The target is an ArnR1-like winged helix-turn-helix domain-containing protein from a Nitrososphaerota archaeon.

Target sequence: MIRRSKLEVFMDIMKVVAEEREMRRTRIMYKANLAWKVLNEALDSMEKRGMLQSEETPSGVFVKLTPTGKEILDRFCEVESVFVERTDAAIQLMYPTTKMNALR

Starting minibinder sequence: EEEEEEEEEELSPEEVELMRRVRRMLIEILYELLRESGGKSAEAVPILIEFIEEATPSQMKRLYKRIIRRHRQ

Co-folded model of the target and the binder:
């Protein structure tokens, strides 16, 4: 059904968290449309890599982006832009996949 | 129901070849960003390369379609 790569999952989480400076895990789950198990595994991996940090407060655990996480998000957005600019015409002309696979 | 056995998606030979090119291009762009950053992206770029290298061909196709769709907006 849904087979997001780790990259897609991490980017979805980071974009959601970036919108509000810090966010509760349950809100991230809803906004990123992730199962609880998948969310927890992703958050653990991202924290180990220093992309996110958790802050424990009396009202709960909040998640925020680290400077490294923000850098990763910004760099991936740059990669997307450069990729599209370099390859959109050549790939689309060589592979009429959009016609054959009918992407919305 | 989905199987977590990391099975290959139904990719045509043309799609497989396209996904190899997409992966290579993304990685090449990341290396360029690393060189141009003068070290500022020293943590970010290797992490992104690792994720792209870990993606299966089916996951690359999903990522490619997502990138293209975003550009059209």
């Amino acid at each position: 059904m849904i087979r997001r790569s780790k990259l897609e999952v991490f980017m979805d989480i980071m974009k959601v968290v970036a919108e509000e400076r810090e966010m509760r895990r349950t809100r991230i789950m809803y906004k990123a449309n992730l199962a609880w198990k998948v969310l927890n595994e992703a958050l653990d991996s991202m924290e180990k890599r220093g992309m996110l940090q958790s802050e424990e407060t009396p009202s709960g655990v909040f998640v925020k982006l680290t400077p490294t996480g923000k850098e990763i998000l910004d760099r991936f957005c740059e990669v997307e832009s450069v990729f599209v600019e370099r390859t959109d015409a050549a790939i689309q002309l060589m592979y009429p996949t959009t016609k054959m696979n009918a992407l919305r | 129901e989905e199987e977590e056995e990391e099975e290959e998606e139904e990719l045509s030979p043309e799609e497989v070849e396209l996904m190899r090119r997409v992966r290579r291009m993304l990685i090449e762009i990341l290396y360029e960003l690393l060189r141009e950053s003068g070290g500022k992206s020293a943590e970010a770029v290797p992490i992104l390369i690792e994720f792209i290298e870990e993606a299966t061909p089916s996951q690359m196709k999903r990522l490619y379609k997502r990138i293209i769709r975003r550009h059209r907006q």

All structures here are computed, as is every verdict on whether a swap helps, hurts or preserves binding; nothing was measured.

Trial 1 is M25L+Y64F. M25, on the binder's first helix, lies against target F83, R86 and T87, while Y64, on its third, meets F83 and I91. The modelled interaction is essentially unchanged. L25 gives up only T87, and F64 keeps the tyrosine's partners, so the hydroxyl looks dispensable on this largely nonpolar patch. The starting design remains the best design so far.

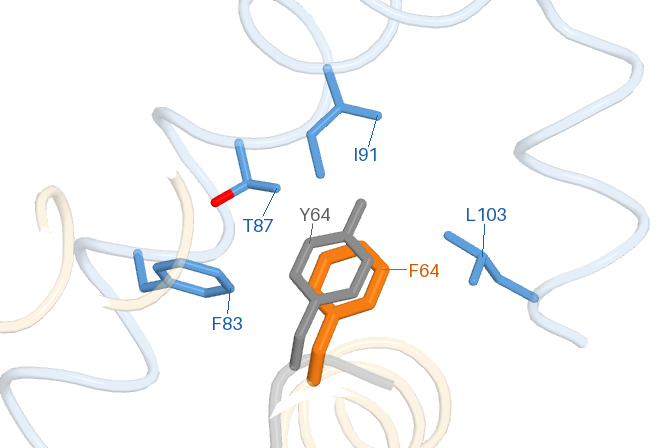
Y64F is shown by target F83, T87, I91 and L103, with the old side chain gray, the new one orange and target residues blue. The close-ups each come from a single predicted structure, whose polar contacts are dashed; the discussion ignores those that don't recur across predictions.

Trial 2 brings E14A+S41D. Binder E14 has no lasting contact, whereas S41, in the loop before the second helix, hydrogen-bonds to target E71 and R75. The modelled interaction holds level, and neither swap is kept. A14 stays out of contact. D41 forms a salt bridge with R75 but also sits near the negative E71, so attraction and repulsion may cancel.

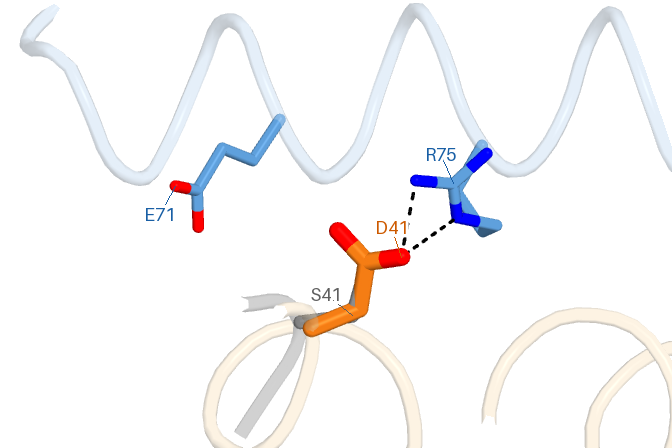
S41D is shown with target E71 and R75.

In trial 3, L18E+I29R alters the first helix, where L18 rests on target I91 and Y95, and I29 on V79, V82 and F83. The modelled interaction gets weaker, so the pair is dropped. The binder shifts: E18 touches M94 instead, R29 loses F83, and binder E32 loses its salt bridge to target R86. Putting charges against nonpolar surface is the likely cost, though either swap could be responsible.

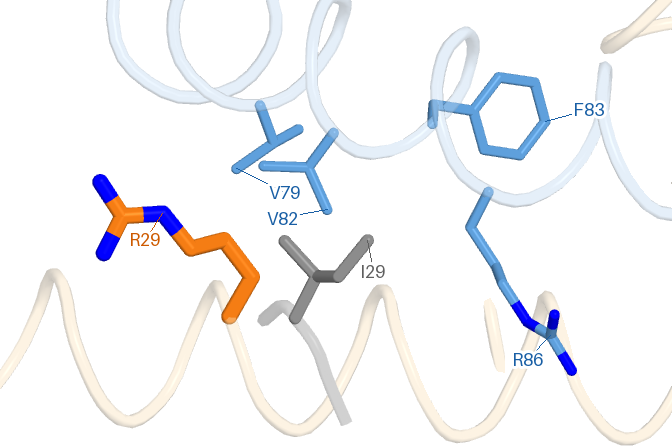
I29R appears beside target V79, V82, F83 and R86.

Trial 4 pairs L48V+L63F. On the binder's second helix, L48 contacts target I72, R75 and F76; on the third, L63 only grazes L7, E8 and F76. Here the modelled interaction becomes much weaker, and both swaps are discarded. V48 reaches only I72, while F63 settles against L7 and F76. The shorter valine may leave a hollow, the ring may crowd the same neighbourhood, or both.

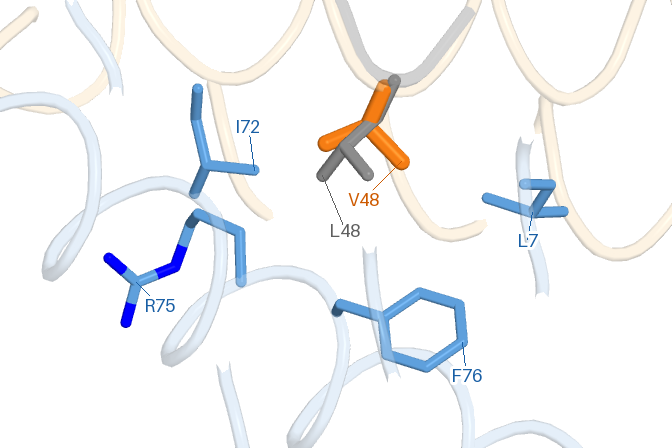
L48V is drawn with target L7, I72, R75 and F76.

Trial 5 makes I47M+E54I along the second helix. I47 leans on target I72, and E54 forms a salt bridge with K6. No real change in the modelled interaction follows, and the starting design stays. M47 extends to R49 while holding I72, and I54 lies against K6 without pairing charges. The salt bridge seems replaceable, perhaps because exposed ion pairs gain little in water.

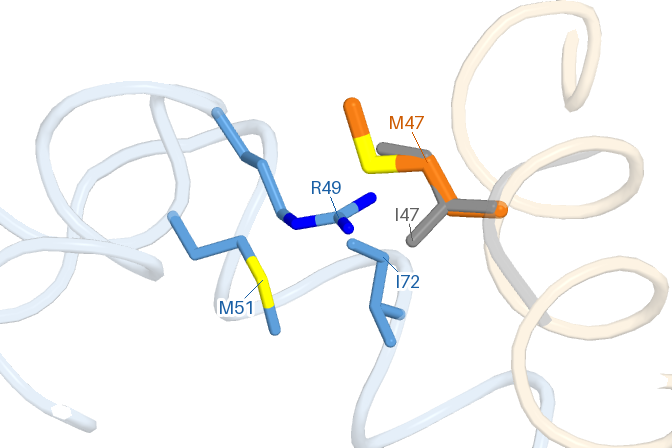
I47M is shown among target R49, M51 and I72.

Trial 6 is S41K+F51Q. Binder S41 hydrogen-bonds to target E71 and R75, and F51, on the second helix, spreads across target L7, F10, R49 and M51. The modelled interaction stays about the same, so neither is adopted. K41 simply rests on E71, and Q51 retains L7 and F10. The aromatic ring's wider reach is apparently not essential.

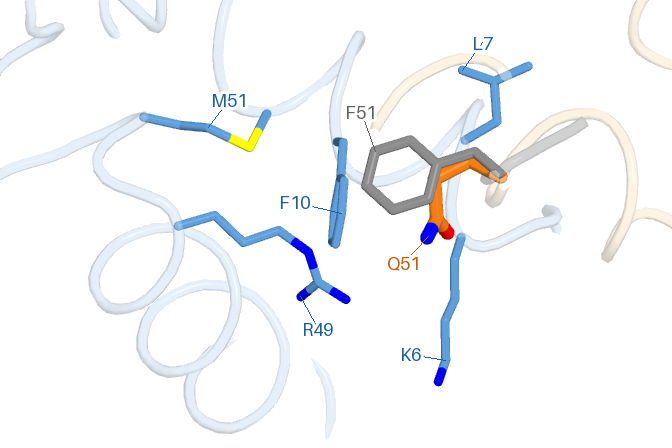
F51Q is seen with target K6, L7, F10, R49 and M51.

With E32A+E43K, trial 7 replaces two acidic binder residues: E32, salt-bridged from the first helix to target R86, and E43, hydrogen-bonded from the second to T68. The modelled interaction is about as strong as before, and the pair is set aside. A32 makes no stable contact and K43 just brushes T68, suggesting that neither polar link carries much weight.

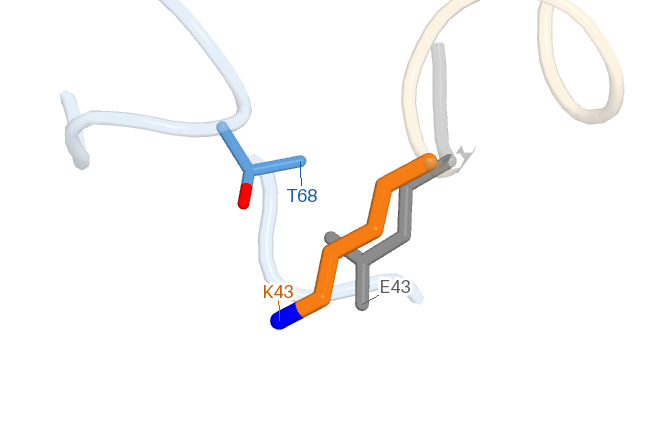
E43K is shown next to target T68.

Trial 8 introduces E14I+R70W. Binder E14 has no regular partner, while R70, on the third helix, pairs with target E80 but lies near the positive K15. The modelled interaction neither strengthens nor weakens appreciably, leaving the starting design in place. Both new side chains stay clear of the target. Losing an attraction together with a repulsion may come out even.

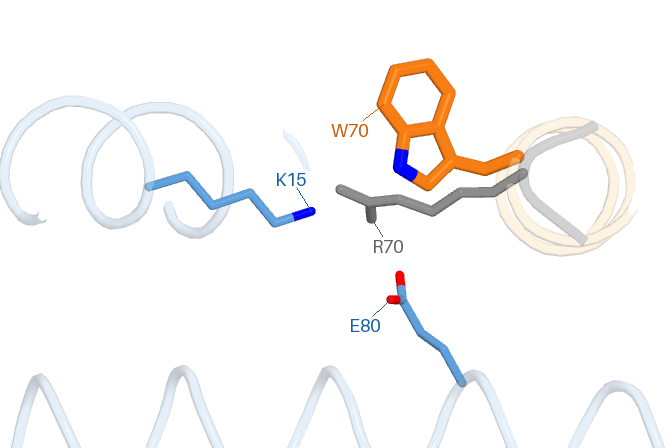
R70W is drawn with target K15 and E80.

Trial 9 combines E7D+F51L. Binder E7, in the N-terminal loop, has no persistent contact, and F51 covers target L7, F10, R49 and M51. The modelled interaction gets stronger, making this the best design so far, and both swaps carry forward. D7 remains out of contact, L51 sits on target K6, L7 and F10, and binder E9 and S58 now touch target I2. Leucine may fit more snugly than the ring while offering more nonpolar surface than glutamine did, but an indirect contribution from D7 cannot be excluded.

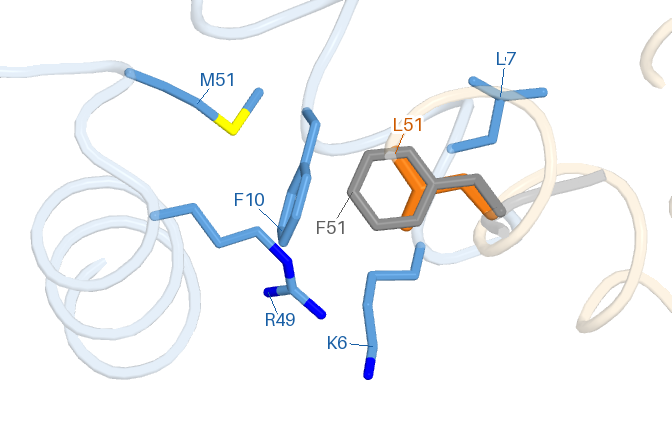
F51L appears with target K6, L7, F10, R49 and M51.

Trial 10 applies E50L+H71W to that design. Second-helix E50 has a salt bridge to target R49, and H71, near the binder's C-terminus, touches E80 and V84. The modelled interaction remains level, and neither swap stays. L50 finds no partner and W71 contacts only V84. Another salt bridge appears expendable, and the larger ring picks up nothing new.

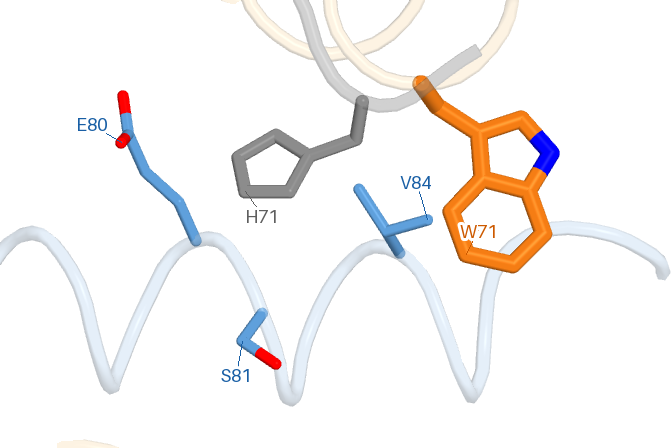
H71W is shown beside target E80, S81 and V84.

Trial 11, E54G+A55E, falls where the second helix turns into a loop. E54 pairs with target K6, and A55 skims S5. There is little difference in the modelled interaction, so the pair is not retained. G54 loses contact, while E55 hydrogen-bonds to S5 and lies against L7. Those gains may offset the loss of K6 and of the E9 and S58 contacts with target I2.

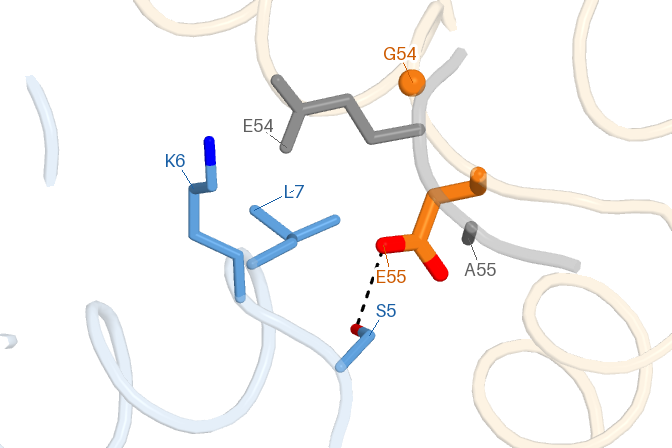
E54G+A55E is drawn with target S5, K6 and L7.

Trial 12 is S41E+Q59F. Binder S41 now hydrogen-bonds to target R75, and Q59, early in the third helix, rests on S5. The modelled interaction weakens sharply, and the pair is rejected. E41 bridges to R75 near E71, much as the tolerated aspartate did. F59 presses on target S5, L7 and E8, while binder E9 and S58 lose I2. Suspicion falls on the ring crowding the target's N-terminal segment, although Q59F was never tried alone.

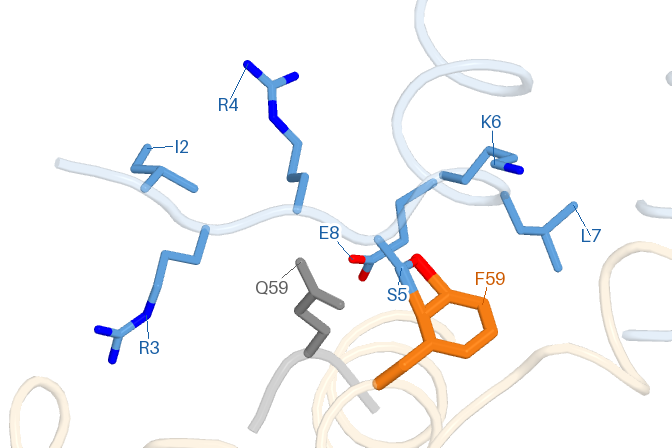
Q59F is shown along target residues I2 to E8.

In trial 13 the swaps are E43F+I68T. Binder E43 hydrogen-bonds to target T68, and third-helix I68 lightly touches F83 and T87. The modelled interaction is largely preserved, and the best design so far stands. F43 lies across target T68 and E71, while the new threonine still grazes F83. Both positions seem peripheral enough to accept quite different chemistry.

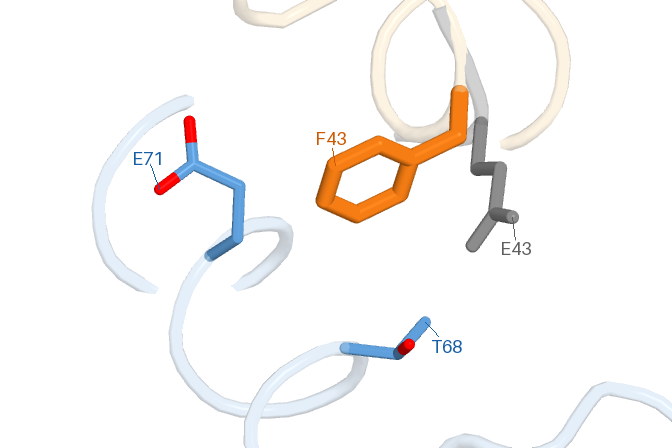
E43F appears against target T68 and E71.

Trial 14 makes A44V+H71Y. A44, early in the second helix, touches target E71 and I72, while binder H71 meets E80 and V84. A stronger modelled interaction results, and both swaps join the best design so far. The binder shifts, with V44 on I72 and Y71 on S81 and V84. Its first helix gains contacts, L30 with R75 and L33 with V79, while E54 stays against K6 without its salt bridge. Modest extra bulk may seat the helices better; tryptophan at 71 gave no such gain, but the credit cannot be divided between these swaps.

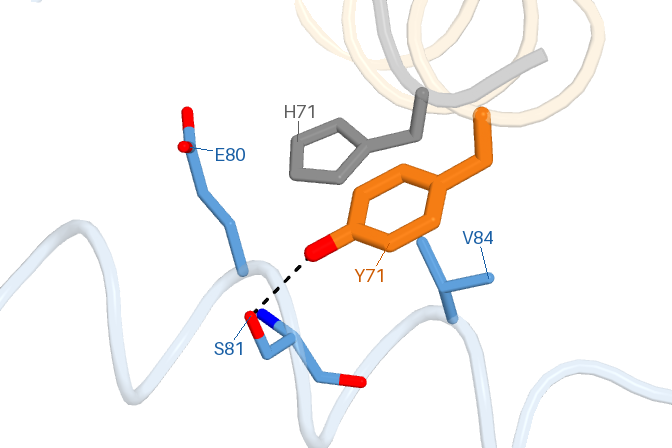
H71Y is shown with target E80, S81 and V84.

Trial 15 tests S58A+R72H at opposite ends of the third helix, where S58 touches target I2 and R72 only just reaches Q92. The modelled interaction holds steady, and neither swap is taken up. A58 merely skims I2 and H72 has no regular contact, consistent with both lying at the rim of the interface.

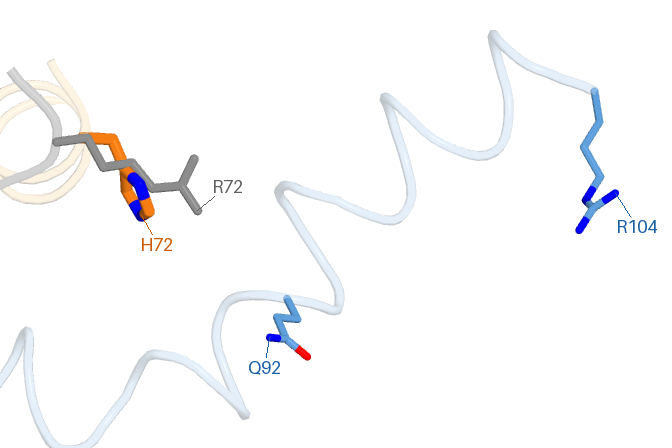
R72H is drawn with target Q92 and R104.

Trial 16 is E8K+L33I. The binder's E8, in its N-terminal loop, brushes target I2, and first-helix L33 lies on E78 and V79. Again the modelled interaction is much the same, and the pair is left out. K8 makes no lasting contact, so the charge reversal probably goes unfelt, while I33 keeps the same partners with similar nonpolar bulk.

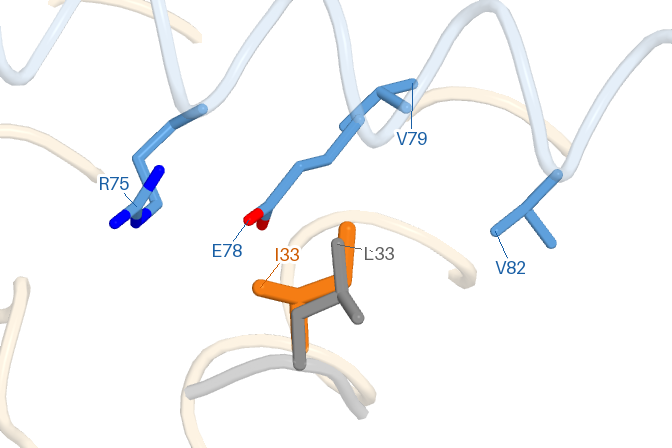
L33I is seen with target R75, E78, V79 and V82.

Trial 17 brings E9V+L26M. Binder loop residue E9 touches target I2, and first-helix L26 sits on V79 and F83. The modelled interaction is effectively unaltered, so nothing is carried forward. V9 lets go of I2, a contact that seems optional. M26 retains V79 and F83, as suits a flexible hydrophobic side chain of similar size.

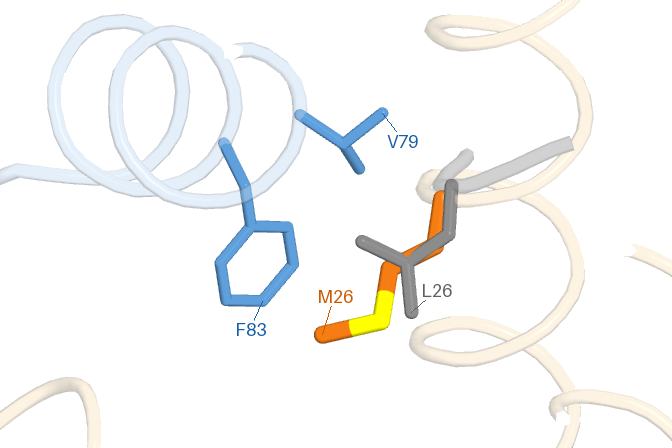
L26M is shown against target V79 and F83.

Trial 18 places K65W+R66F in the third helix. K65 has no consistent contact, whereas R66 forms salt bridges with target E8 and D12, near the positive R4. This time the modelled interaction is weaker, and both swaps are dropped. W65 grazes M94, F66 lies on E8, M11 and D12, and the binder shifts, with L26 losing V79 and L30 losing R75. A phenyl ring is probably a poor substitute for arginine against an acidic patch, though the tryptophan may share the blame.

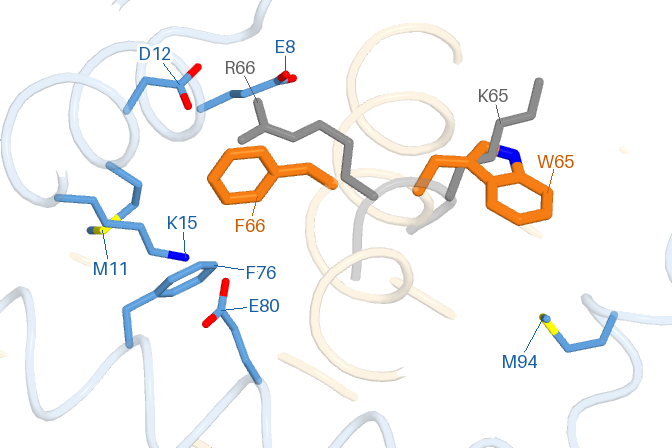
K65W+R66F is drawn with target residues including E8, M11, D12 and M94.

The best design overall comes from trial 14 and carries E7D+A44V+F51L+H71Y. Its modelled interaction is much stronger than the starting design's, and its interface is predicted with confidence.

Final sequence: EEEEEEDEEELSPEEVELMRRVRRMLIEILYELLRESGGKSAEVVPILIELIEEATPSQMKRLYKRIIRRYRQ

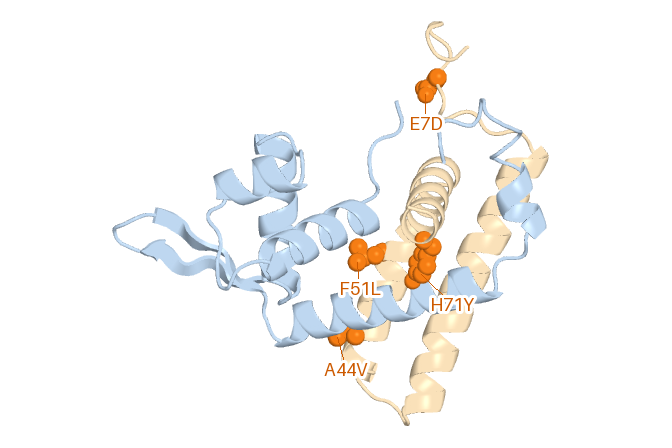
The whole final complex has the target pale blue, the binder pale orange and the side chains changed from the start as orange spheres.

The predictions favor a binder that lays well-fitted nonpolar side chains along the target helix bearing I72, F76, V79, V82 and F83. Binder V22, M25, L26, I29, L30 and L33 cover one stretch, helped by Y64 and I67, while V44, I47 and a full-length leucine at 48 cover I72 and its neighbours. Leucine at 51 suits target L7 and F10, and tyrosine at 71 suits S81 and V84, although each arrived with a companion swap. Among the charged contacts, R66 facing target E8 and D12 looks the most worth keeping; the salt bridges from binder 32, 50, 54 and 70 can each go with little predicted cost, and 41 and 43 accept varied chemistry.

The combinations to avoid, each judged only as a pair, are charges at binder 18 and 29, a shortened 48 with a ring at 63, phenylalanine at 59 with glutamate at 41, and aromatics at 65 and 66. The models favor modest adjustments of fit, with the hydrophobic face left uncharged and bulky rings kept away from the target's S5 to D12 stretch.